Editing a nanobody against a Roseovarius DUF6455 protein

The target is a DUF6455 domain-containing protein from Roseovarius, possibly just one domain of it: MPDVTPLGHPRHHYWLVQGMARATGLDLPGAVREGRLGLHDWADIVHHCRSCAGAGWCDQWLAGDPHVTSPPRTCRNRAALAALKIEQELAKA

The starting nanobody, numbered sequentially along its chain: QVQLQESGGGLVQAGGSLRLSCAASGNTSDIKIMGWYRQAPGKEREFVAGIAPNGKTGYADSVKGRFTISRDNAKNTVYLQMNSLKPEDTAVYYCAVILSRTLSYANLFLYWGQGTQVTVSS

Co-folded model of the target and the binder:
């Protein structure tokens, strides 16, 4: 039987996504401004973050102001953020 | 779906060179960006290099000047020439592709290969 878990609060996960982006050196607002990330894609990233059971861990980890090269393995948006990172690095070149 | 097969890894002495290859198969017509990530023991996977369809390239600072990415669009194959290798380059290297974007989350997917081990001994 599939387990249905309520989604986390949108405002909370909105800030978690931005915190994860900052921790990994990813400028999500810049990606939106420059057209590398559509607004629907932004909303989908937040939606997927809301499905994460580890928001408490994520809050504590981000509070340490980490600076890493990639999202933790527990992040539901690992692949999406990795894709945006490669696009960001290509834009710098 | 896209399938990725890496090759070219191995054991090499510091200062040496290796050339990695990654061939994409399956629904390859939508491949936009190809690239490489790596994961050292006990560390998170990190960006190494990427290449766009028009040949534009980007590199992590730690590999600039030593690594060169290239692609053969006709073969849907990406290459990573790794020169002046250091022990800290030791990692599993993963091929990555990004497909063409649409208005859905599925187009943010980065597809990964199985990885190829690169070990640089001092």
């Amino acid at each position: 039987m599939p387990d249905v878990t309520p989604l986390g609060h949108p405002r909370h996960h909105y800030w978690l996504v931005q915190g994860m982006a900052r921790a990994t050196g990813l400028d999500l607002p810049g990606a939106v401004r420059e057209g590398r990330l559509g607004l629907h894609d932004w909303a989908d990233i937040v939606h997927h973050c809301r499905s994460c059971a580890g928001a408490g861990w994520c809050d504590q980890w981000l509070a340490g102001d980490p600076h890493v090269t990639s999202p933790p393995r527990t992040c539901r948006n690992r692949a999406a953020l990795a894709a945006l990172k490669i696009e960001q690095e290509l834009a710098k070149a | 779906q896209v399938q990725l097969q890496e090759s070219g890894g191995g054991l090499v002495q510091a200062g040496g060179s290796l050339r990695l290859s990654c061939a994409a198969s399956g629904n390859t017509s939508d491949i936009k960006i190809m690239g490489w990530y790596r994961q050292a023991p006990g560390k998170e996977r990190e960006f190494v290099a990427g290449i766009a369809p028009n040949g534009k390239t980007g590199y992590a600072d730690s590999v600039k000047g030593r690594f060169t990415i290239s692609r053969d669009n006709a073969k849907n194959t990406v290459y990573l020439q790794m020169n002046s290798l250091k022990p800290e380059d030791t990692a599993v290297y993963y091929c990555a592709v990004i497909l063409s974007r649409t208005l859905s989350y599925a187009n943010l997917f980065l597809y990964w290969g199985q990885g190829t081990q690169v070990t640089v001994s001092s």

Every structure here is modelled, and every verdict on binding is a prediction from those models, not a measurement.

Do the edits G50R, K56S and L108V push the binder's predicted affinity up or down? Down. In the starting binder, CDR2's Gly50 grazes the target's Ile86 and Leu90, while Lys56 hydrogen-bonds to the Leu90 backbone. CDR3's Leu108 rests against the target's Asp41, Ile45 and Ala80. The variant finds no reliable pose, so crowding by arginine and lost contacts are both possible causes. The starting design remains the incumbent, the best so far.

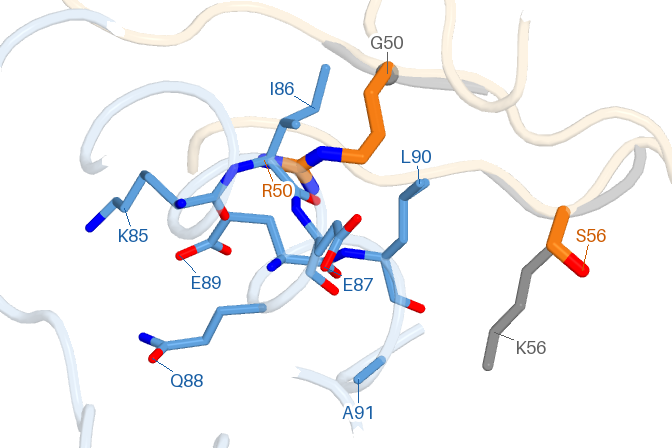
G50R and K56S, laid onto the earlier pose near target Ile86 and Leu90, with old side chains gray, new ones orange and target residues blue. Throughout, dashed lines are the polar contacts of just the one model drawn; a bond that most other predictions lack is treated as absent in the text.

Are G35M, L103A and Y105W a help, a hindrance or neither for predicted binding? A hindrance. The binder's Gly35 and Leu103 contribute little contact, but Tyr105 lies along the target's Asp44, Ile45, His48 and Ala80 and hydrogen-bonds to Asn77. Tryptophan is larger and lacks that hydroxyl, though the variant's uncertain placement prevents singling it out.

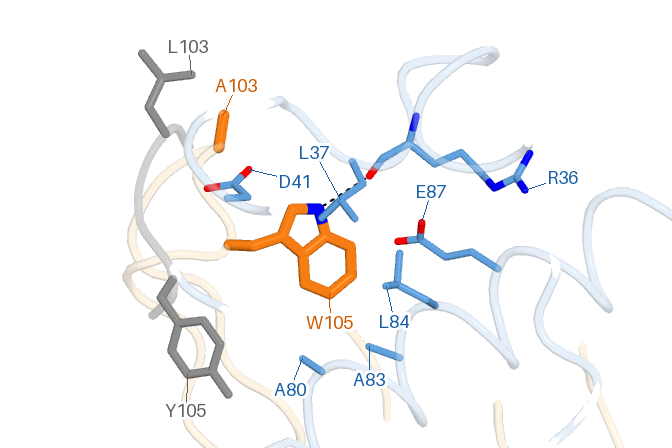
Y105W and L103A, with target residues including Asp41, Ala80 and Glu87.

What is the net effect of P53R and L110I on modelled binding? A gain. Binder position 53 has no lasting contact as either proline or arginine. Ile110 covers the target's Ala82 and Ala83, as leucine did, while the binder's Lys56 settles against Leu90 and Ala91. That closer CDR2 fit may contribute, but neither edit is isolated. This variant becomes the incumbent.

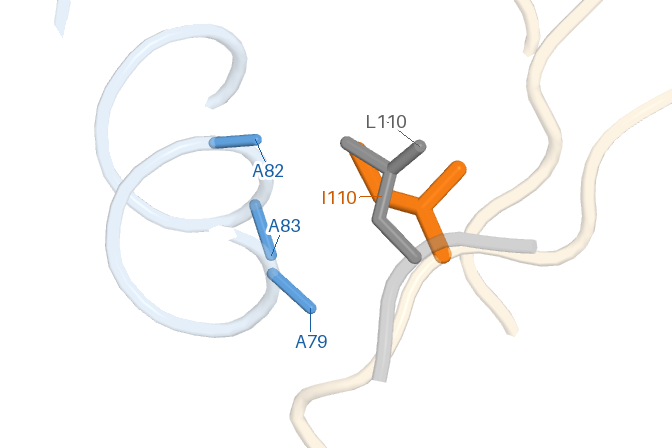
L110I beside target Ala79, Ala82 and Ala83.

Should we expect T57V and I98N to boost binding? No, a large decline is predicted. The binder's Thr57 only skims the target, whereas Ile98 in CDR3 meets its Ala83 and Ile86. No dependable pose emerges. Placing a polar amide against those nonpolar side chains is a plausible cause.

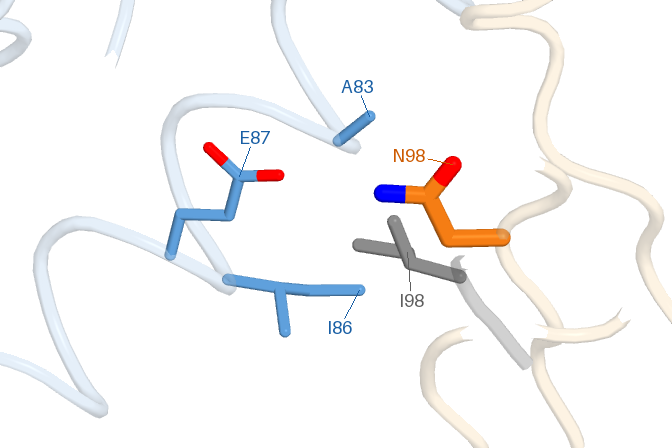
I98N near target Ala83, Ile86 and Glu87.

What affinity change is expected from G58A, I98V and A106Y? An increase. The binder's Ala58 turns a faint touch into steady contact with the target's Glu89 and Leu90, and Tyr106 reaches its His48. Val98 gives up Ile86 but stays nonpolar against Ala83. The binder's Phe109 also gains contact with Ala80 and Ala83, while Lys56 and Tyr105 lose some packing. The added contacts may outweigh the losses, and all three edits are kept.

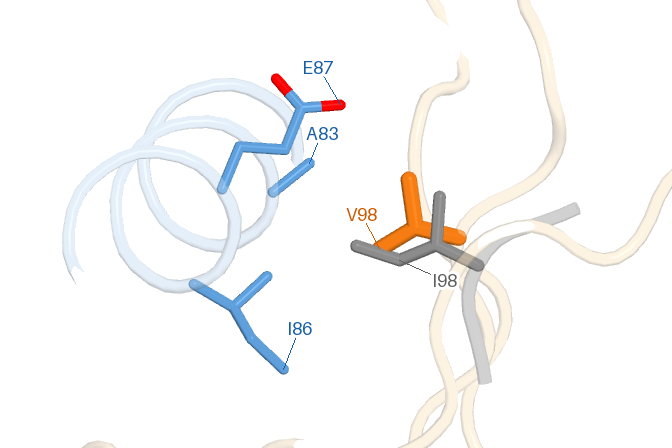
I98V near target Ala83, Ile86 and Glu87.

What do G35E and I110T do to predicted binding? They impair it severely. The binder's Gly35 lies just within reach of the target's Ile86, and Ile110 now spans Ala79, Ala82 and Ala83. The variant cannot be placed with confidence. Both edits bring polar groups to a nonpolar surface, where they would probably shed water without finding partners.

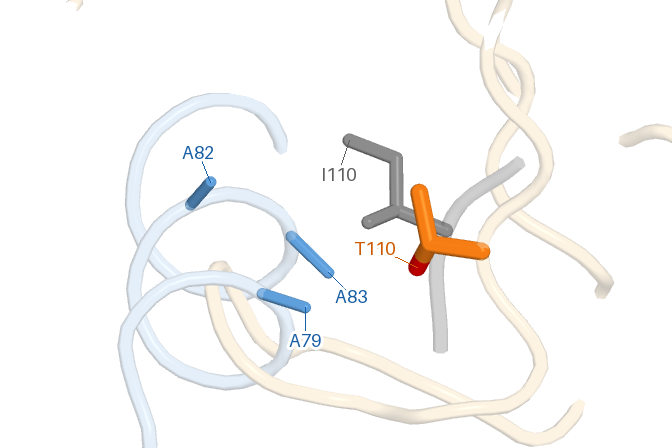
I110T, laid onto the earlier pose beside target Ala79, Ala82 and Ala83.

Do T102S and I110L move predicted affinity up or down? Neither, it seems. Binder position 102 stays clear of the target, and Leu110 keeps the target's Ala82 and Ala83 while losing Ala79. Either leucine or isoleucine appears to suit these alanines, which cautions against crediting the earlier gain to L110I alone. The incumbent stays.

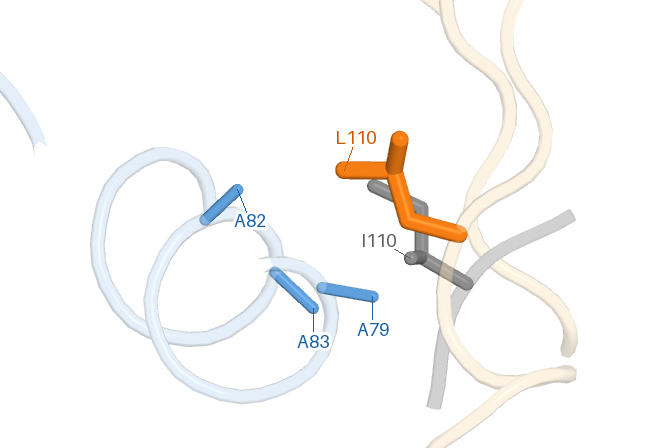
I110L beside target Ala79, Ala82 and Ala83.

Would K32D and L108S help or hinder modelled binding? They help. In CDR1, Asp32 forfeits the salt bridge that lysine made with the target's Glu87. Binder position 108 has by now lost steady contact, and serine adds none. The framework's Tyr37 gains contact with the target's Ile86, but the contacts hardly explain the improvement. That salt bridge appears dispensable, and both edits carry forward.

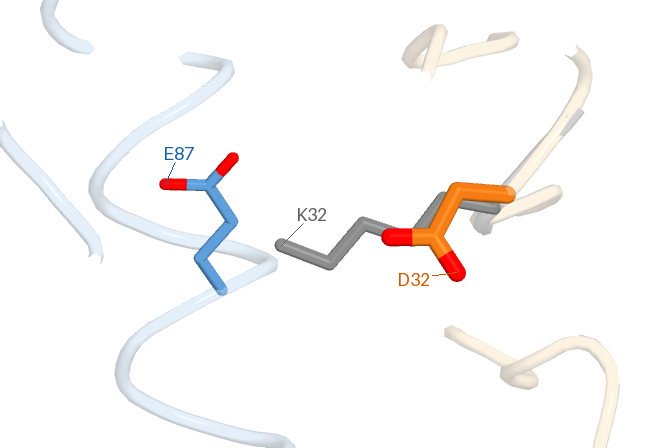
K32D near target Glu87.

What is the net predicted effect of T57A and S100D? A gain in binding. Like threonine before it, the binder's Ala57 only brushes the target's Leu90 and Ala93, and position 100 makes no regular contact as serine or aspartate. The contacts leave this result unexplained. Both edits join the incumbent.

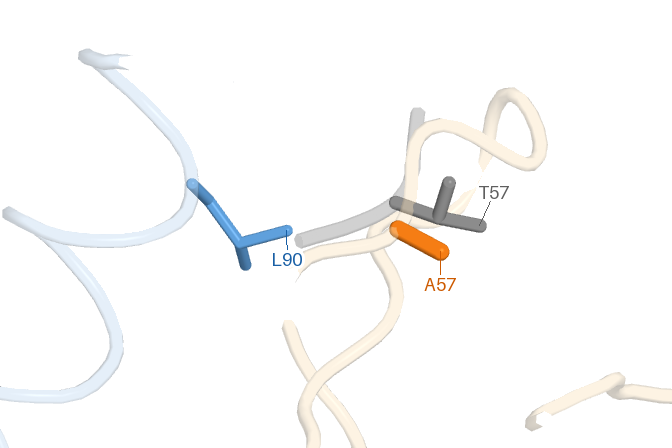
T57A near target Leu90.

Should T102S and N107W be expected to strengthen binding? No, little change is predicted. Neither CDR3 position engages the target before or after, even with tryptophan's large ring. The binder's Tyr106 gains a hydrogen bond to the target's Asp41 without evident benefit, and the edits are dropped.

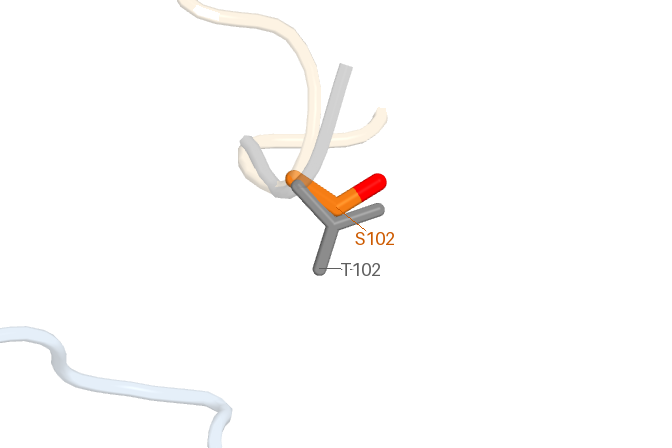
T102S, with no target residue close enough to be drawn.

How is affinity expected to change with I33V and I51L? It decreases. The binder's Ile33 in CDR1 lies across the target's Ile86, Glu87 and Leu90, and the shorter valine no longer reaches Glu87. Position 51 grazes Leu90 either way. Lost reach may be the cause, although the binder's Ala52 gains contact with Leu90 and I51L could also matter.

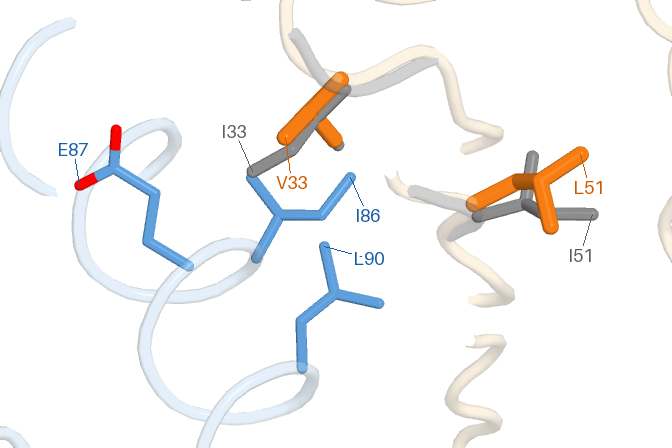
I33V and I51L beside target Ile86, Glu87 and Leu90.

What do N54G and N107W do to modelled binding? They leave it about the same. Both binder positions remain out of steady contact, and the hydrogen bond from Tyr106 to the target's Asp41 reappears. These positions seem tolerant, but the incumbent stands.

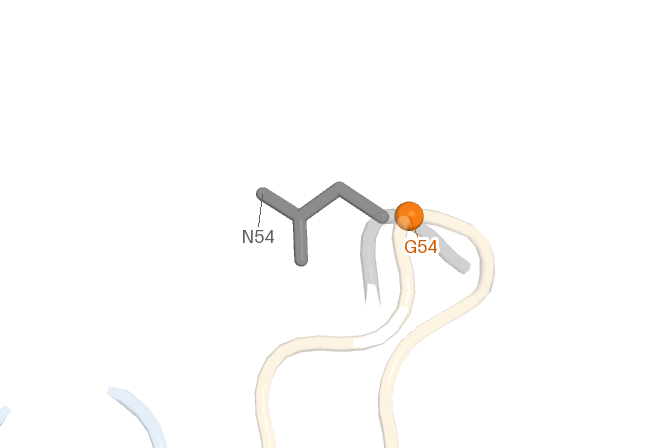
N54G, with no target residue near enough to show.

Do I33V and F109S raise or lower predicted affinity? They lower it sharply. Val33 again loses the target's Glu87. The binder's Phe109 had spread across the target's Asp41, Asp44, Ile45 and Ala80, and little serine holds none of them. The binder's Tyr105 and Tyr106 take up part of that surface. Since the earlier variant with I33V suffered less, the missing ring probably explains the deeper fall.

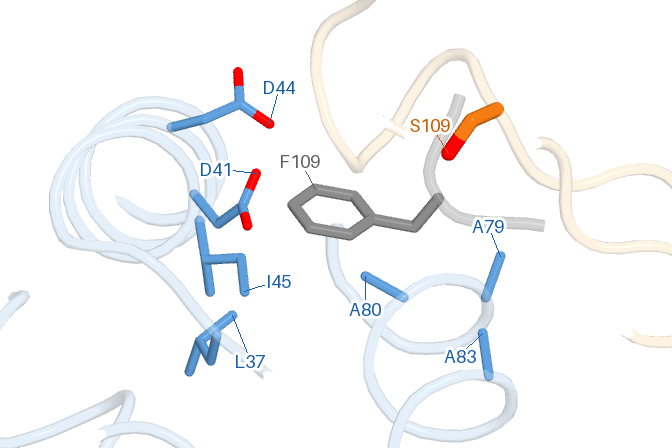
F109S, with target residues including Asp41, Asp44, Ile45 and Ala80.

Are I33Y and R101Y a help or a hindrance to predicted binding? A major hindrance. The binder's Tyr33 keeps isoleucine's partners. Arg101 in CDR3 had formed salt bridges with the target's Asp41 and Glu87 and a hydrogen bond to the Arg36 backbone, while neutral tyrosine retains only Glu87, through a hydrogen bond and packing. The binder's Phe109 also loses much of its contact. A positive charge likely suits this acidic spot, though I33Y may share the blame.

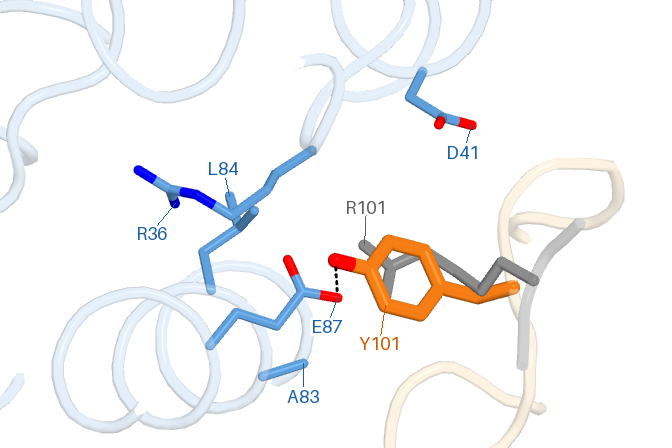
R101Y, with the old binder laid onto the new pose near target Arg36, Asp41 and Glu87.

What is the net effect of I33Y and I51R on computed binding? A large loss. The binder's Tyr33 still meets the target's Ile86, Glu87 and Leu90, and Arg51, like isoleucine, scarcely touches Leu90. The contacts do not account for the drop. Both variants with Tyr33 fare badly, hinting that its ring fits poorly, but neither tests it alone.

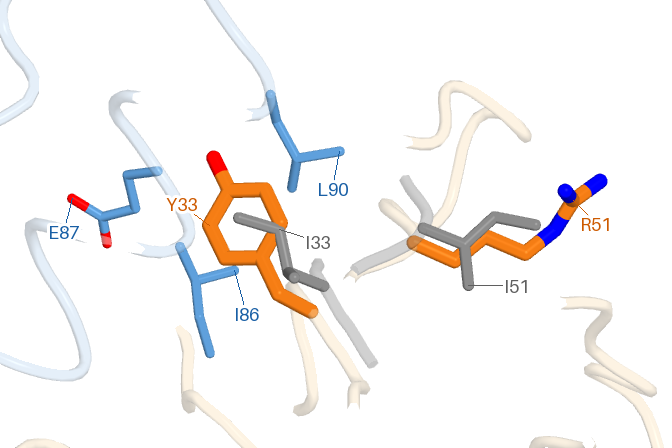
I33Y and I51R beside target Ile86, Glu87 and Leu90.

Can we expect a boost in binding from M34L and G50R? No, the prediction is a steep decline. The binder's Met34 and Gly50 both sit at the edge of the target's Ile86, with Gly50 also near Leu90. As in the earlier variant containing G50R, no trustworthy pose results, suggesting that a long, charged side chain is unwelcome against this nonpolar pair.

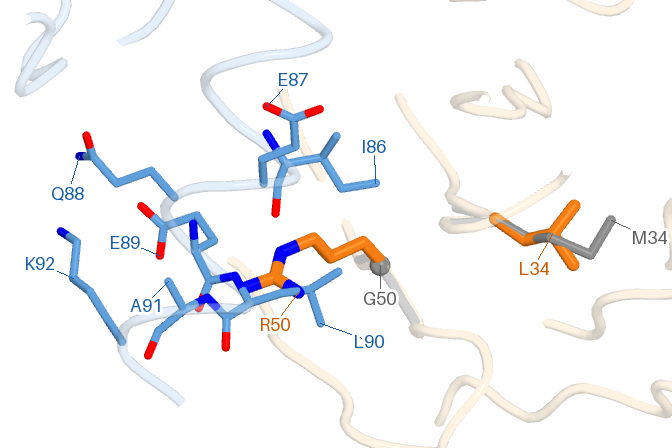
G50R and M34L, laid onto the earlier pose near target Ile86, Glu89 and Leu90.

What is the expected affinity change for F109I and I110V? A large decrease. The binder's Ile109 touches the target's Ala80 and Ala83 but abandons Asp41, Asp44 and Ile45, and Val110 loses Ala82. The framework's Glu44 also loses contacts with the target's Pro72 and Arg73. Both replacements are hydrophobic, so size and shape seem to matter too.

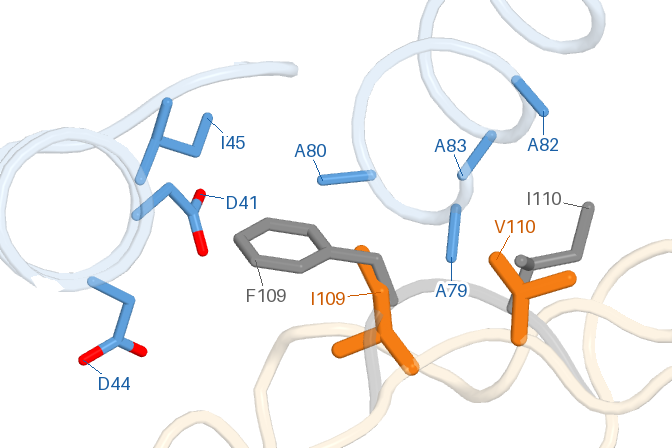
F109I and I110V, with target residues including Asp41, Ile45, Ala80 and Ala82.

What do G50P and F109I do to predicted binding? They weaken it greatly. The binder's Pro50 presses against the target's Ile86 and Leu90, but Ile109 reaches only Ala83. The pose shifts, separating the binder's Tyr37 from Ala82 and Ile33 from Glu87. Proline may wedge the surfaces apart, although the missing phenylalanine could be enough.

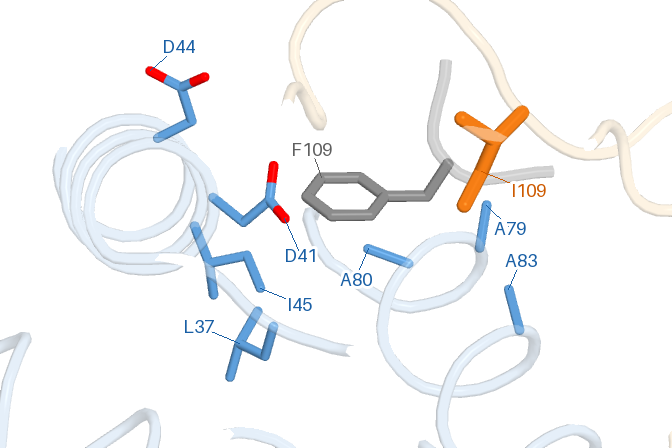
F109I, with target residues including Asp41, Ile45 and Ala83.

Do I51Q and R101I send predicted affinity up or down? Far down. The binder's Ile51 has only a glancing contact with the target's Leu90, whereas Arg101 links its Asp41 and Glu87. No convincing pose is found. Isoleucine cannot form salt bridges, which fits the poor result with tyrosine at 101, but I51Q may contribute.

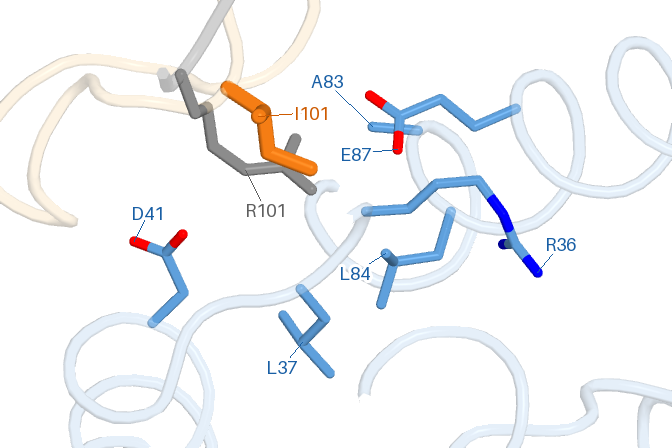
R101I, with target residues including Arg36, Asp41 and Glu87.

The best design overall carries K32D, P53R, T57A, G58A, I98V, S100D, A106Y, L108S and L110I. Its modelled interface is confident, and it is predicted to bind far better than the start: QVQLQESGGGLVQAGGSLRLSCAASGNTSDIDIMGWYRQAPGKEREFVAGIARNGKAAYADSVKGRFTISRDNAKNTVYLQMNSLKPEDTAVYYCAVVLDRTLSYYNSFIYWGQGTQVTVSS

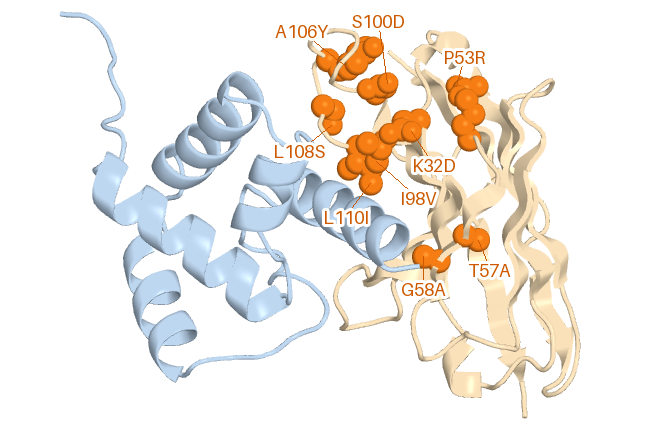
The final complex, with the target pale blue, the binder pale orange and side chains that differ from the start as orange spheres.

For this target, the predictions favor nonpolar coverage of the helical surface from Ala79 to Leu90. On the binder, that means isoleucine at 33, valine or isoleucine at 98, isoleucine or leucine at 110, and a small alanine at 58 against the target's Glu89 and Leu90. The unedited framework residues Tyr37, Phe47 and Trp112 complete this face.

Beside it, the models favor the binder's Phe109 across the target's Asp41, Asp44, Ile45 and Ala80, and Arg101 between Asp41 and Glu87. The binder's Tyr105 hydrogen-bonds to the target's Asp44, Lys56 holds the backbone at Leu90 and Ala93, and Glu44 pairs with Arg73. Binder positions 54, 102 and 107 appear tolerant.

The predictions discourage polar residues at binder positions 98 and 110, smaller side chains at 109, loss of the charge at 101, and replacing Gly35, Gly50, Ile33 or Ile51 with the residues tried. Because every variant combines edits, these preferences are inferences, firmest where several variants agree.